An aspartate on a hydrophobic helix: designing a nanobody against PilL

An aspartate stands out at the binding site on PilL, a bacterial integrating conjugative element protein of the PFGI-1 class. It places a negative charge on a helix otherwise lined with isoleucine, leucine and glutamine, while nearby loops offer an arginine and a second aspartate.

Target sequence: MRNMLSKALCALLLIPAMSFAQDLSTPKPYIIDPLALYARTVYPEDVTTVGEAIRYLLEPTGYQLVTAYPAPSDAISLVNQRIPPIAKVHRTMPVIDAVQLLIGLDNWVVIDRNHKLISVSEKKS

Starting nanobody (VHH): QLQLVESGGGLVQAGGSMRLSCAASRNIEYFIVGWHRQAPGKQRELVAKILIEATSYADSVKGRFTISRDNTKNTVYLQMNSLKVEDTAVYYCAAKRSGIRDAYWGQGTQVTVSS

Predicted structure:
Amino acid sequence: MRNMLSKALCALLLIPAMSFAQDLSTPKPYIIDPLALYARTVYPEDVTTVGEAIRYLLEPTGYQLVTAYPAPSDAISLVNQRIPPIAKVHRTMPVIDAVQLLIGLDNWVVIDRNHKLISVSEKKS
Amino acid sequence: QLQLVESGGGLVQAGGSMRLSCAASRNIEYFIVGWHRQAPGKQRELVAKILIEATSYADSVKGRFTISRDNTKNTVYLQMNSLKVEDTAVYYCAAKRSGIRDAYWGQGTQVTVSS
Repeated sequence: MRNMLSKALCALLLIPAMSFAQDLSTPKPYIIDPLALYARTVYPEDVTTVGEAIRYLLEPTGYQLVTAYPAPSDAISLVNQRIPPIAKVHRTMPVIDAVQLLIGLDNWVVIDRNHKLISVSEKKS
Repeated sequence: QLQLVESGGGLVQAGGSMRLSCAASRNIEYFIVGWHRQAPGKQRELVAKILIEATSYADSVKGRFTISRDNTKNTVYLQMNSLKVEDTAVYYCAAKRSGIRDAYWGQGTQVTVSS
């Protein structure tokens, strides 16, 4: 003997769905290089080294400054230098160019775009 | 694409002055722009470079050469003073972005310093 009917089918008042729908057709940003975004070269008072300034600039970009493996072995010496005066002039400029100014024109910026990593290296040959 | 055209080369006596120009086909404000030179039988060497207001010079030209830019003309200059016979070379303009290894190159302009 089957008891079929202890459930009232409450096809009751459904509260209308609110508008939590995400817009899945939202266009993706055309800017695919966060390092080309503009930043102000105004550093807080407690930011005094090249490495601290680079980390400050990279904060909104999703890039990480790395100075240990797999970074170039001379990255540590570059990032521990004092911020050079020319990099302290207040400008609005691309993040990547501000990093280049911080380390000097004779040194290289090293980029891994797949993992969003930045490091620095002394000029070779 | 970026095109670079050098001009201003020619023949000059030792101790003289000359200004080279590198005209770009579009805005180069955020490019690293450099002058390189290659003497006969020698490797190409960096002479000077500029990004924004920051400059760097080879030791052999410090105090004699000045790199500068005019962004309204998309042009970078090399002012060469106190020229020596050993400054005789083909001078090339090159431009690249920070973090990019490959550069755009001009065709070069001959500078000949006679004694």

Numbering is sequential along each chain and follows no antibody scheme. All structures and binding effects described here are inferred by computation, not observed in experiments.

In the starting design, CDR3 meets the helical aspartate, target D97, through binder R97 and S98. CDR1 lays Y30 beside it, while CDR2 stretches from target R91 across L101 and L105 to D106. Each round mutates the incumbent, the best design so far.

1. L51W and I100L alter a CDR2 leucine resting on target Q100, L101 and L105, and a CDR3 isoleucine that grazes target R113. Predicted affinity decreases sharply. The variant has no reliable placement on the target, perhaps because tryptophan overfills the space at 51, although this round cannot separate the mutations.

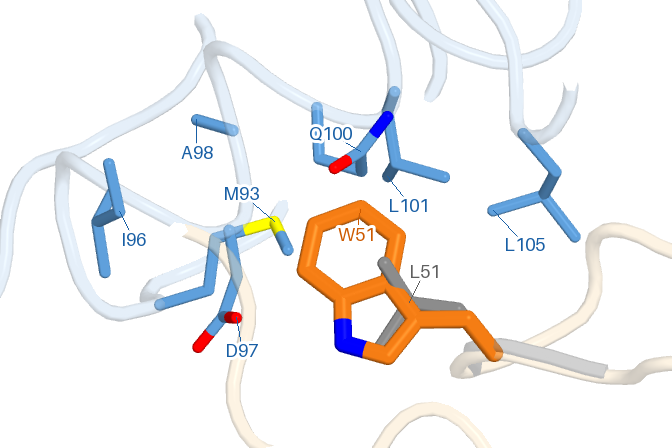
L51W laid onto the earlier pose near target Q100, L101 and L105, with the old side chain gray, the new one orange and target residues blue. Each close-up shows one of several predicted models, with close polar atoms joined by dashes; some don't hold up in repeat predictions, and the text doesn't count them.

2. L51W alone replaces the same leucine against target Q100, L101 and L105. The variant is predicted to bind far worse. Its position is again uncertain, so tryptophan suffices for the loss, probably because its rigid rings cannot fit where leucine meets the helix.

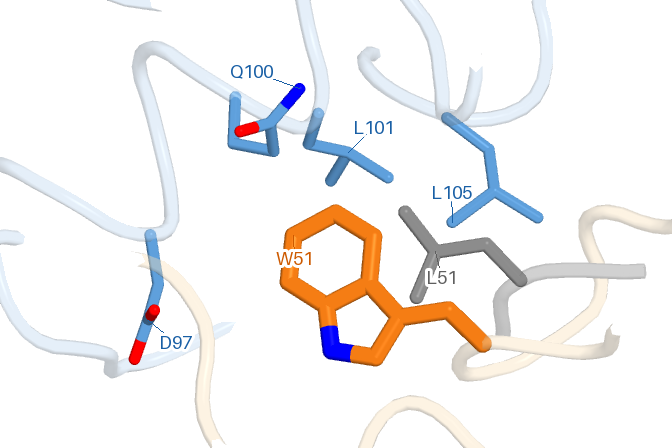
L51W beside target D97, Q100, L101 and L105.

3. I50Y changes a CDR2 residue at the fringe of target L105, and R97Y replaces the arginine salt-bridged to target D97. A large decrease in predicted affinity follows, with no dependable model of the complex. Losing the charge pair is a plausible cause, though bulk at 50 may contribute.

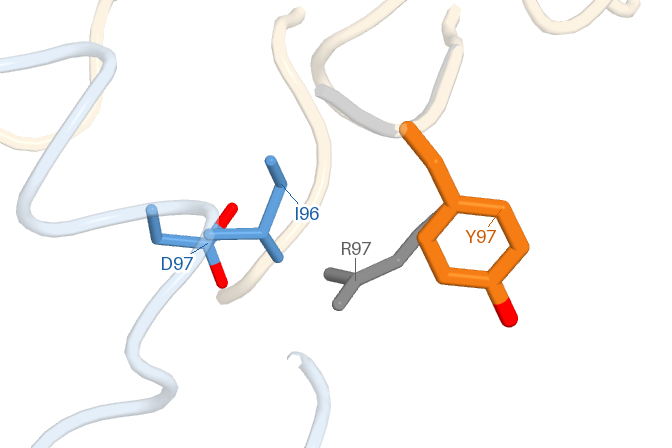
R97Y laid onto the earlier pose, with target I96 and D97.

4. E53D shortens the CDR2 acid that forms a salt bridge with target R91. Predicted affinity increases, and the variant becomes the incumbent. Aspartate makes the same bridge, so the contacts do not explain the gain; a shorter side chain may sacrifice less freedom on pairing.

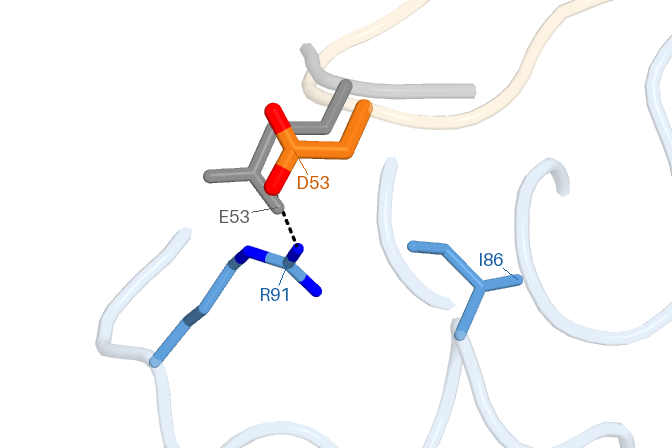
E53D with target I86 and R91.

5. I52V trims the CDR2 residue lying against target R91 and M93, while D53T neutralizes the partner of target R91. The pair is predicted to bind much worse. No clear binding mode emerges, possibly because packing and charge attraction diminish together around that arginine.

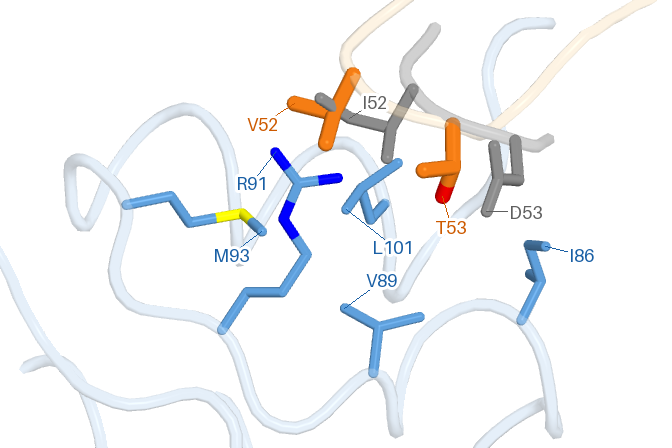
I52V and D53T near target R91, M93 and L101.

6. In CDR2, A54R replaces an alanine touching target L105, and S56K a serine hydrogen-bonded to target D106. Predicted affinity decreases. Yet binder R54 reaches target P84, I86, L101 and G104 and hydrogen-bonds to the L101 backbone, while binder K56 forms a salt bridge with target D106. These contacts leave the loss unexplained, although drawing arginine out of water onto a nonpolar surface may be costly.

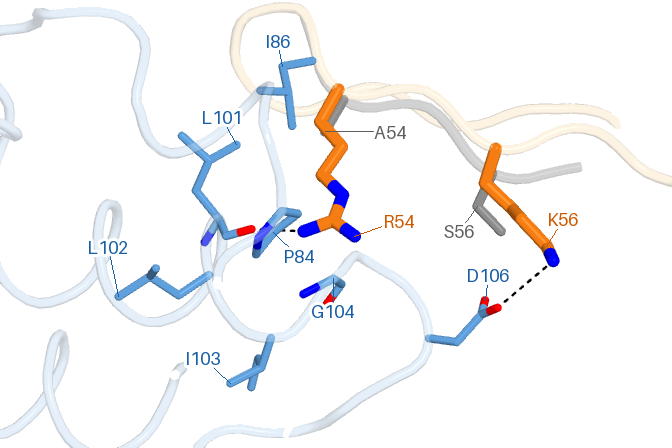
A54R and S56K with target P84, I86, L101, G104 and D106.

7. S56Y and R97H put rings in place of the serine bonded to target D106 and the arginine paired with target D97. Predicted affinity decreases steeply, and the nanobody cannot be placed with confidence. Histidine, short and mostly neutral, probably substitutes poorly for arginine, but tyrosine may also interfere.

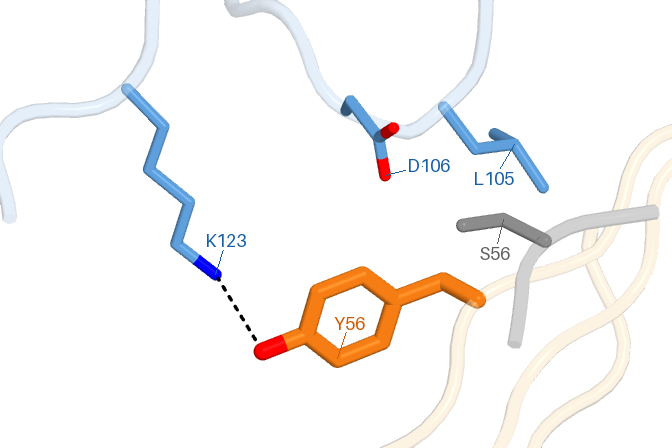
S56Y near target L105, D106 and K123.

8. K49V replaces a CDR2 lysine that lies on target L105, hydrogen-bonds to its backbone and pairs with D106. Alongside it, S98T enlarges a serine nestled among target I96, D97 and Q100 and hydrogen-bonded to D97. This design is predicted to bind far worse, and its geometry is unresolved. Valine cannot reproduce lysine's polar interactions, and threonine's methyl may crowd the helix; either could be responsible.

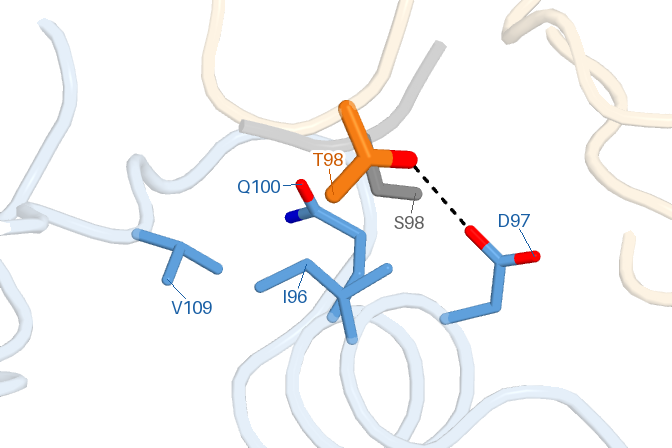
S98T with target I96, D97, Q100 and V109.

9. I32Y mutates the CDR1 isoleucine that leans on target Q100. The result is a large decrease in predicted affinity. There is no trustworthy complex to inspect, but the longer aromatic side chain probably lacks room against the helix.

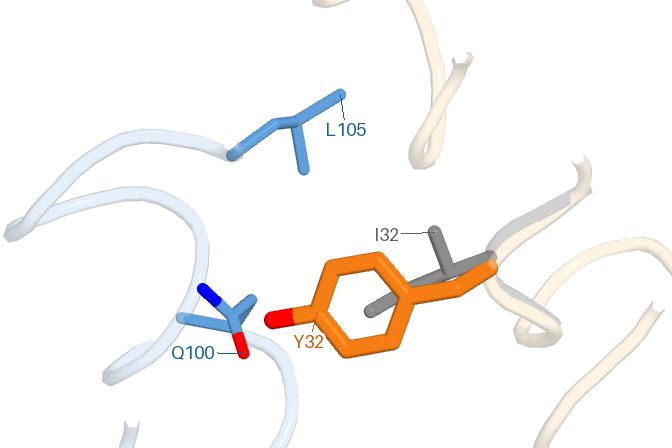
I32Y laid onto the earlier pose, beside target Q100 and L105.

10. I52L moves the branch point of the side chain touching target R91 and M93. The variant is predicted to bind worse. Leucine keeps only target M93, with which binder Y30 loses contact, while binder K49 and R101 gain packing against target D106 and W108, respectively. The new shape may disturb the fit around the methionine.

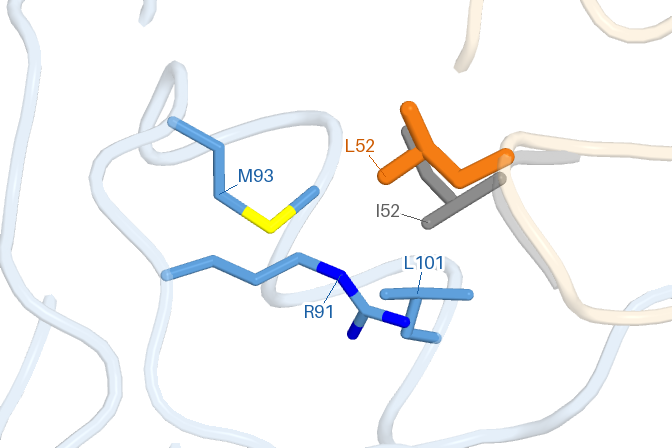
I52L with target R91, M93 and L101.

11. Y30F removes the hydroxyl from the CDR1 ring covering target Y38, M93, P94 and D97, and K49W replaces the lysine holding target L105 and D106. Predicted affinity decreases greatly, leaving no credible bound arrangement. As in round 8, loss of the lysine is a likely cause, though neither round isolates it.

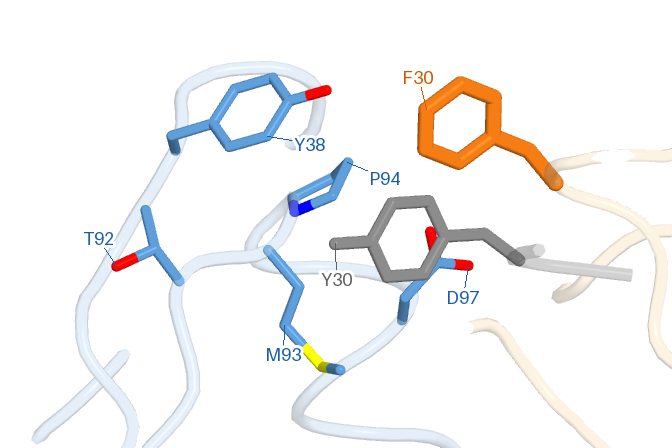
Y30F beside target Y38, M93, P94 and D97.

12. Y30F, over target Y38, M93, P94 and D97, is now combined with I52L, at target R91 and M93. This pair is predicted to bind better, and both join E53D in the incumbent. Binder F30 retains the ring's contacts, L52 touches target H90 and M93, and binder D53 loses its bridge to target R91 in this model. Comparison with round 10 credits Y30F, at least alongside L52, perhaps because a less polar ring suits the methionine and proline surface.

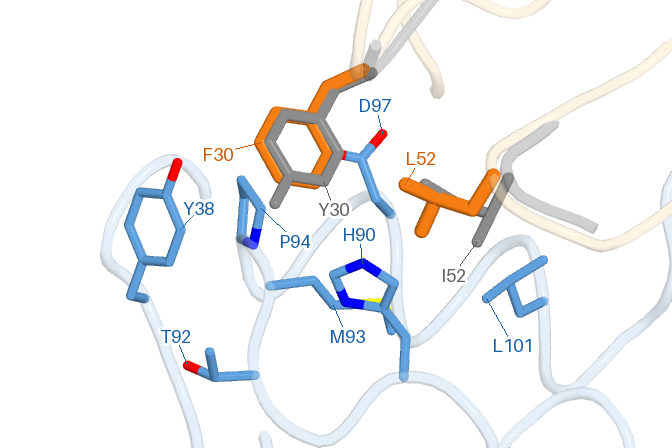
Y30F and I52L with target Y38, H90, M93, P94 and D97.

13. S56K revisits the serine bonded to target D106, together with K96R at a CDR3 position lacking any consistent target contact. Predicted affinity increases, and both mutations are carried forward. Binder K56 makes a salt bridge with target D106, and binder R96 lies against target W108, where its flat, charged end may suit the aromatic surface. Either could supply the gain, which also points suspicion at A54R in round 6.

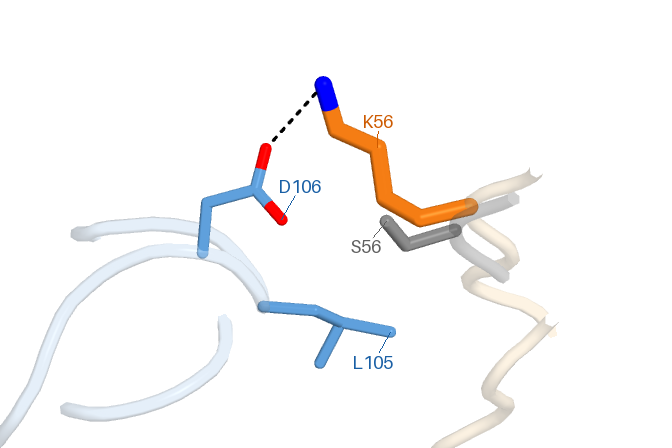
S56K near target L105 and D106.

14. F30W enlarges the ring on target Y38, M93, P94 and D97. The design is predicted to bind worse than the incumbent. Tryptophan keeps those neighbors and adds a hydrogen bond to target Y38, so the contacts do not account for the decrease; its larger shape may simply fit less well.

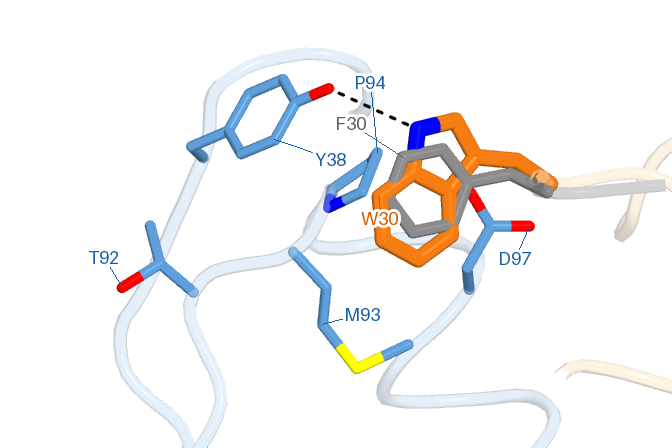
F30W with target Y38, M93, P94 and D97.

15. F30L puts an aliphatic side chain on that same patch, and A54H replaces the alanine at target L105. Predicted affinity decreases markedly. Binder L30 retains only target P94, while H54 touches target I86 and L105. Lost coverage at 30 is a likely reason, though enlarging 54 may also cost something.

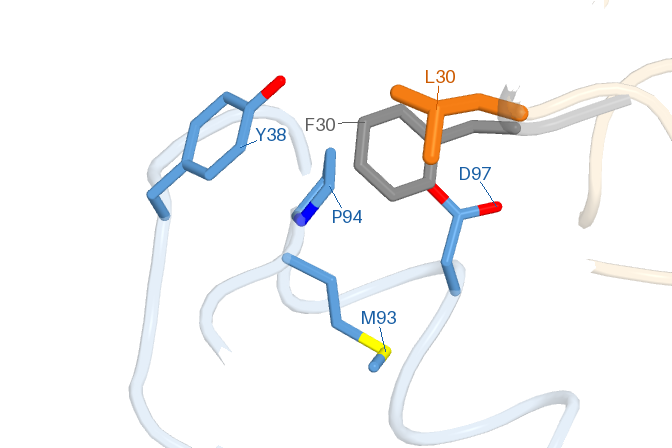
F30L near target Y38, M93, P94 and D97.

16. F30P replaces the ring spanning target Y38, M93, P94 and D97, while T55N alters a CDR2 residue that only brushes target L105. The variant is predicted to bind much worse. Proline scarcely reaches target D97, asparagine remains peripheral, and binder R97 loses its salt bridge, although binder D53 gains packing and a hydrogen bond with target H90. Removing the aromatic ring may loosen the neighboring CDR3 contact as well.

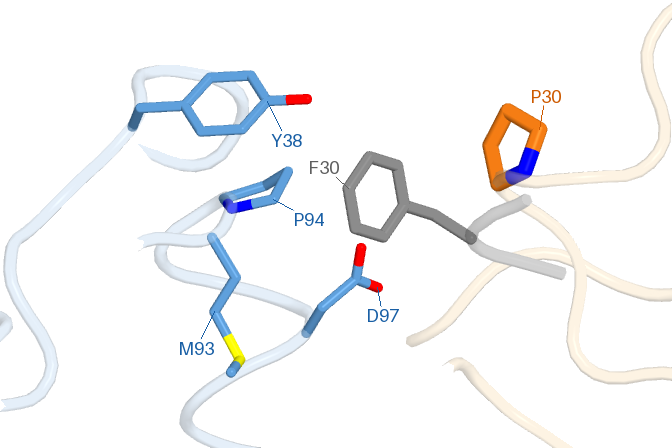
F30P with target Y38, M93, P94 and D97.

17. L51H and L52D make the adjacent CDR2 leucines polar; in the incumbent, the first meets target Q100, L101 and L105, and the second target R91 and M93. Predicted affinity decreases sharply, with no well-defined complex. Burying polar groups against leucine and methionine is probably unfavorable, but the share of each mutation is unknown.

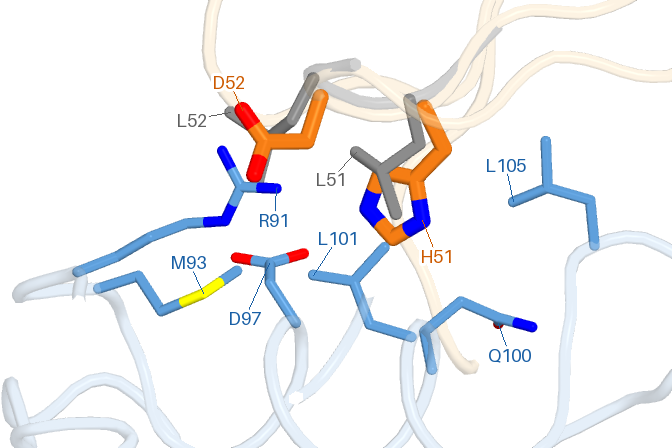
L51H and L52D laid onto the earlier pose, with target R91, M93, Q100, L101 and L105.

18. F31Y changes a CDR1 residue with no persistent target contact, and S98P replaces the serine that sits against target I96, D97 and Q100 and hydrogen-bonds to D97. Predicted affinity is essentially unchanged, so the incumbent stays. Binder Y31 still makes no lasting contact, and P98 keeps the packing without the hydrogen bond. Binder D53 now touches and hydrogen-bonds to target H90, which may compensate.

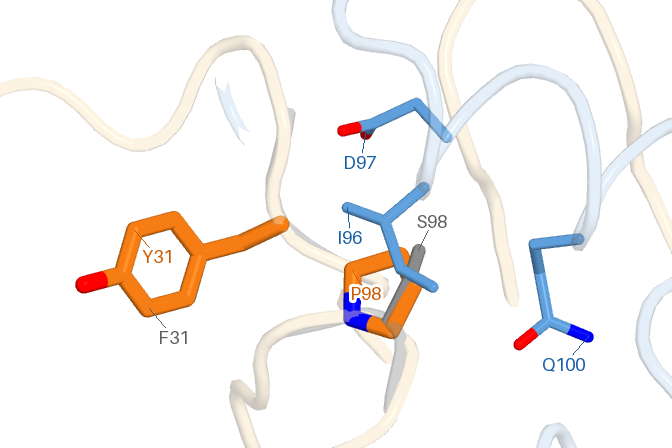
S98P and F31Y, with target I96, D97 and Q100.

The best design overall is the incumbent from round 13. It carries Y30F, I52L, E53D, S56K and K96R and is predicted to bind far better than the start.

Final sequence: QLQLVESGGGLVQAGGSMRLSCAASRNIEFFIVGWHRQAPGKQRELVAKILLDATKYADSVKGRFTISRDNTKNTVYLQMNSLKVEDTAVYYCAARRSGIRDAYWGQGTQVTVSS

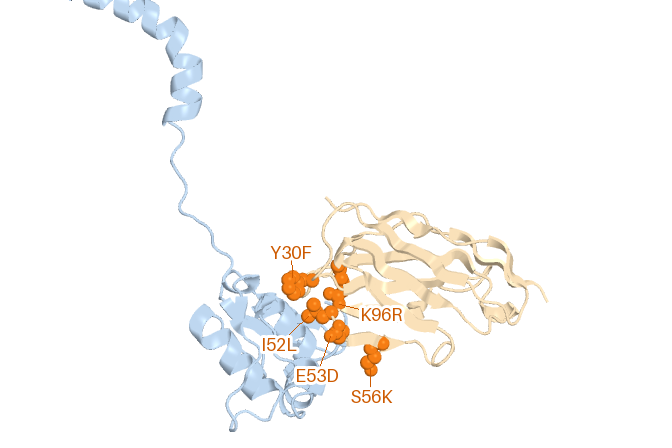
The final complex, with the target pale blue, the binder pale orange and side chains that differ from the start as orange spheres.

In this confidently modelled interface, the predictions favor closely fitted hydrophobic residues bordered by complementary charges. Binder position 30 is best served by phenylalanine, covering target Y38, M93, P94 and D97. Medium aliphatic side chains suit the helix and its surroundings: binder I32 meets target Q100, and binder L51 meets target Q100, L101 and L105. Leucine at 52, against target R91 and M93, is favored in combination with F30 but not with Y30. Alanine at 54 remains the preferred neighbor of target L105.

Around this center, the predictions favor positive binder residues at 49 and 56 for target D106 and at 97 for target D97. They prefer a short acid at 53, whose bridge to target R91 is present in the final model. Binder R96 and R101 extend the interface to target W108 and to target K124 and S125, respectively, and position 98 appears to accept a compact serine or proline.

The clearest changes to avoid, by prediction, are large aromatics at binder 32 and 51 and tryptophan at 30. Evidence from paired mutations also argues, less directly, against removing the charges at 49, 53 or 97, losing the aromatic ring at 30, enlarging 54, or making 51 and 52 polar. An added hydrogen bond does not by itself ensure higher predicted affinity on this surface.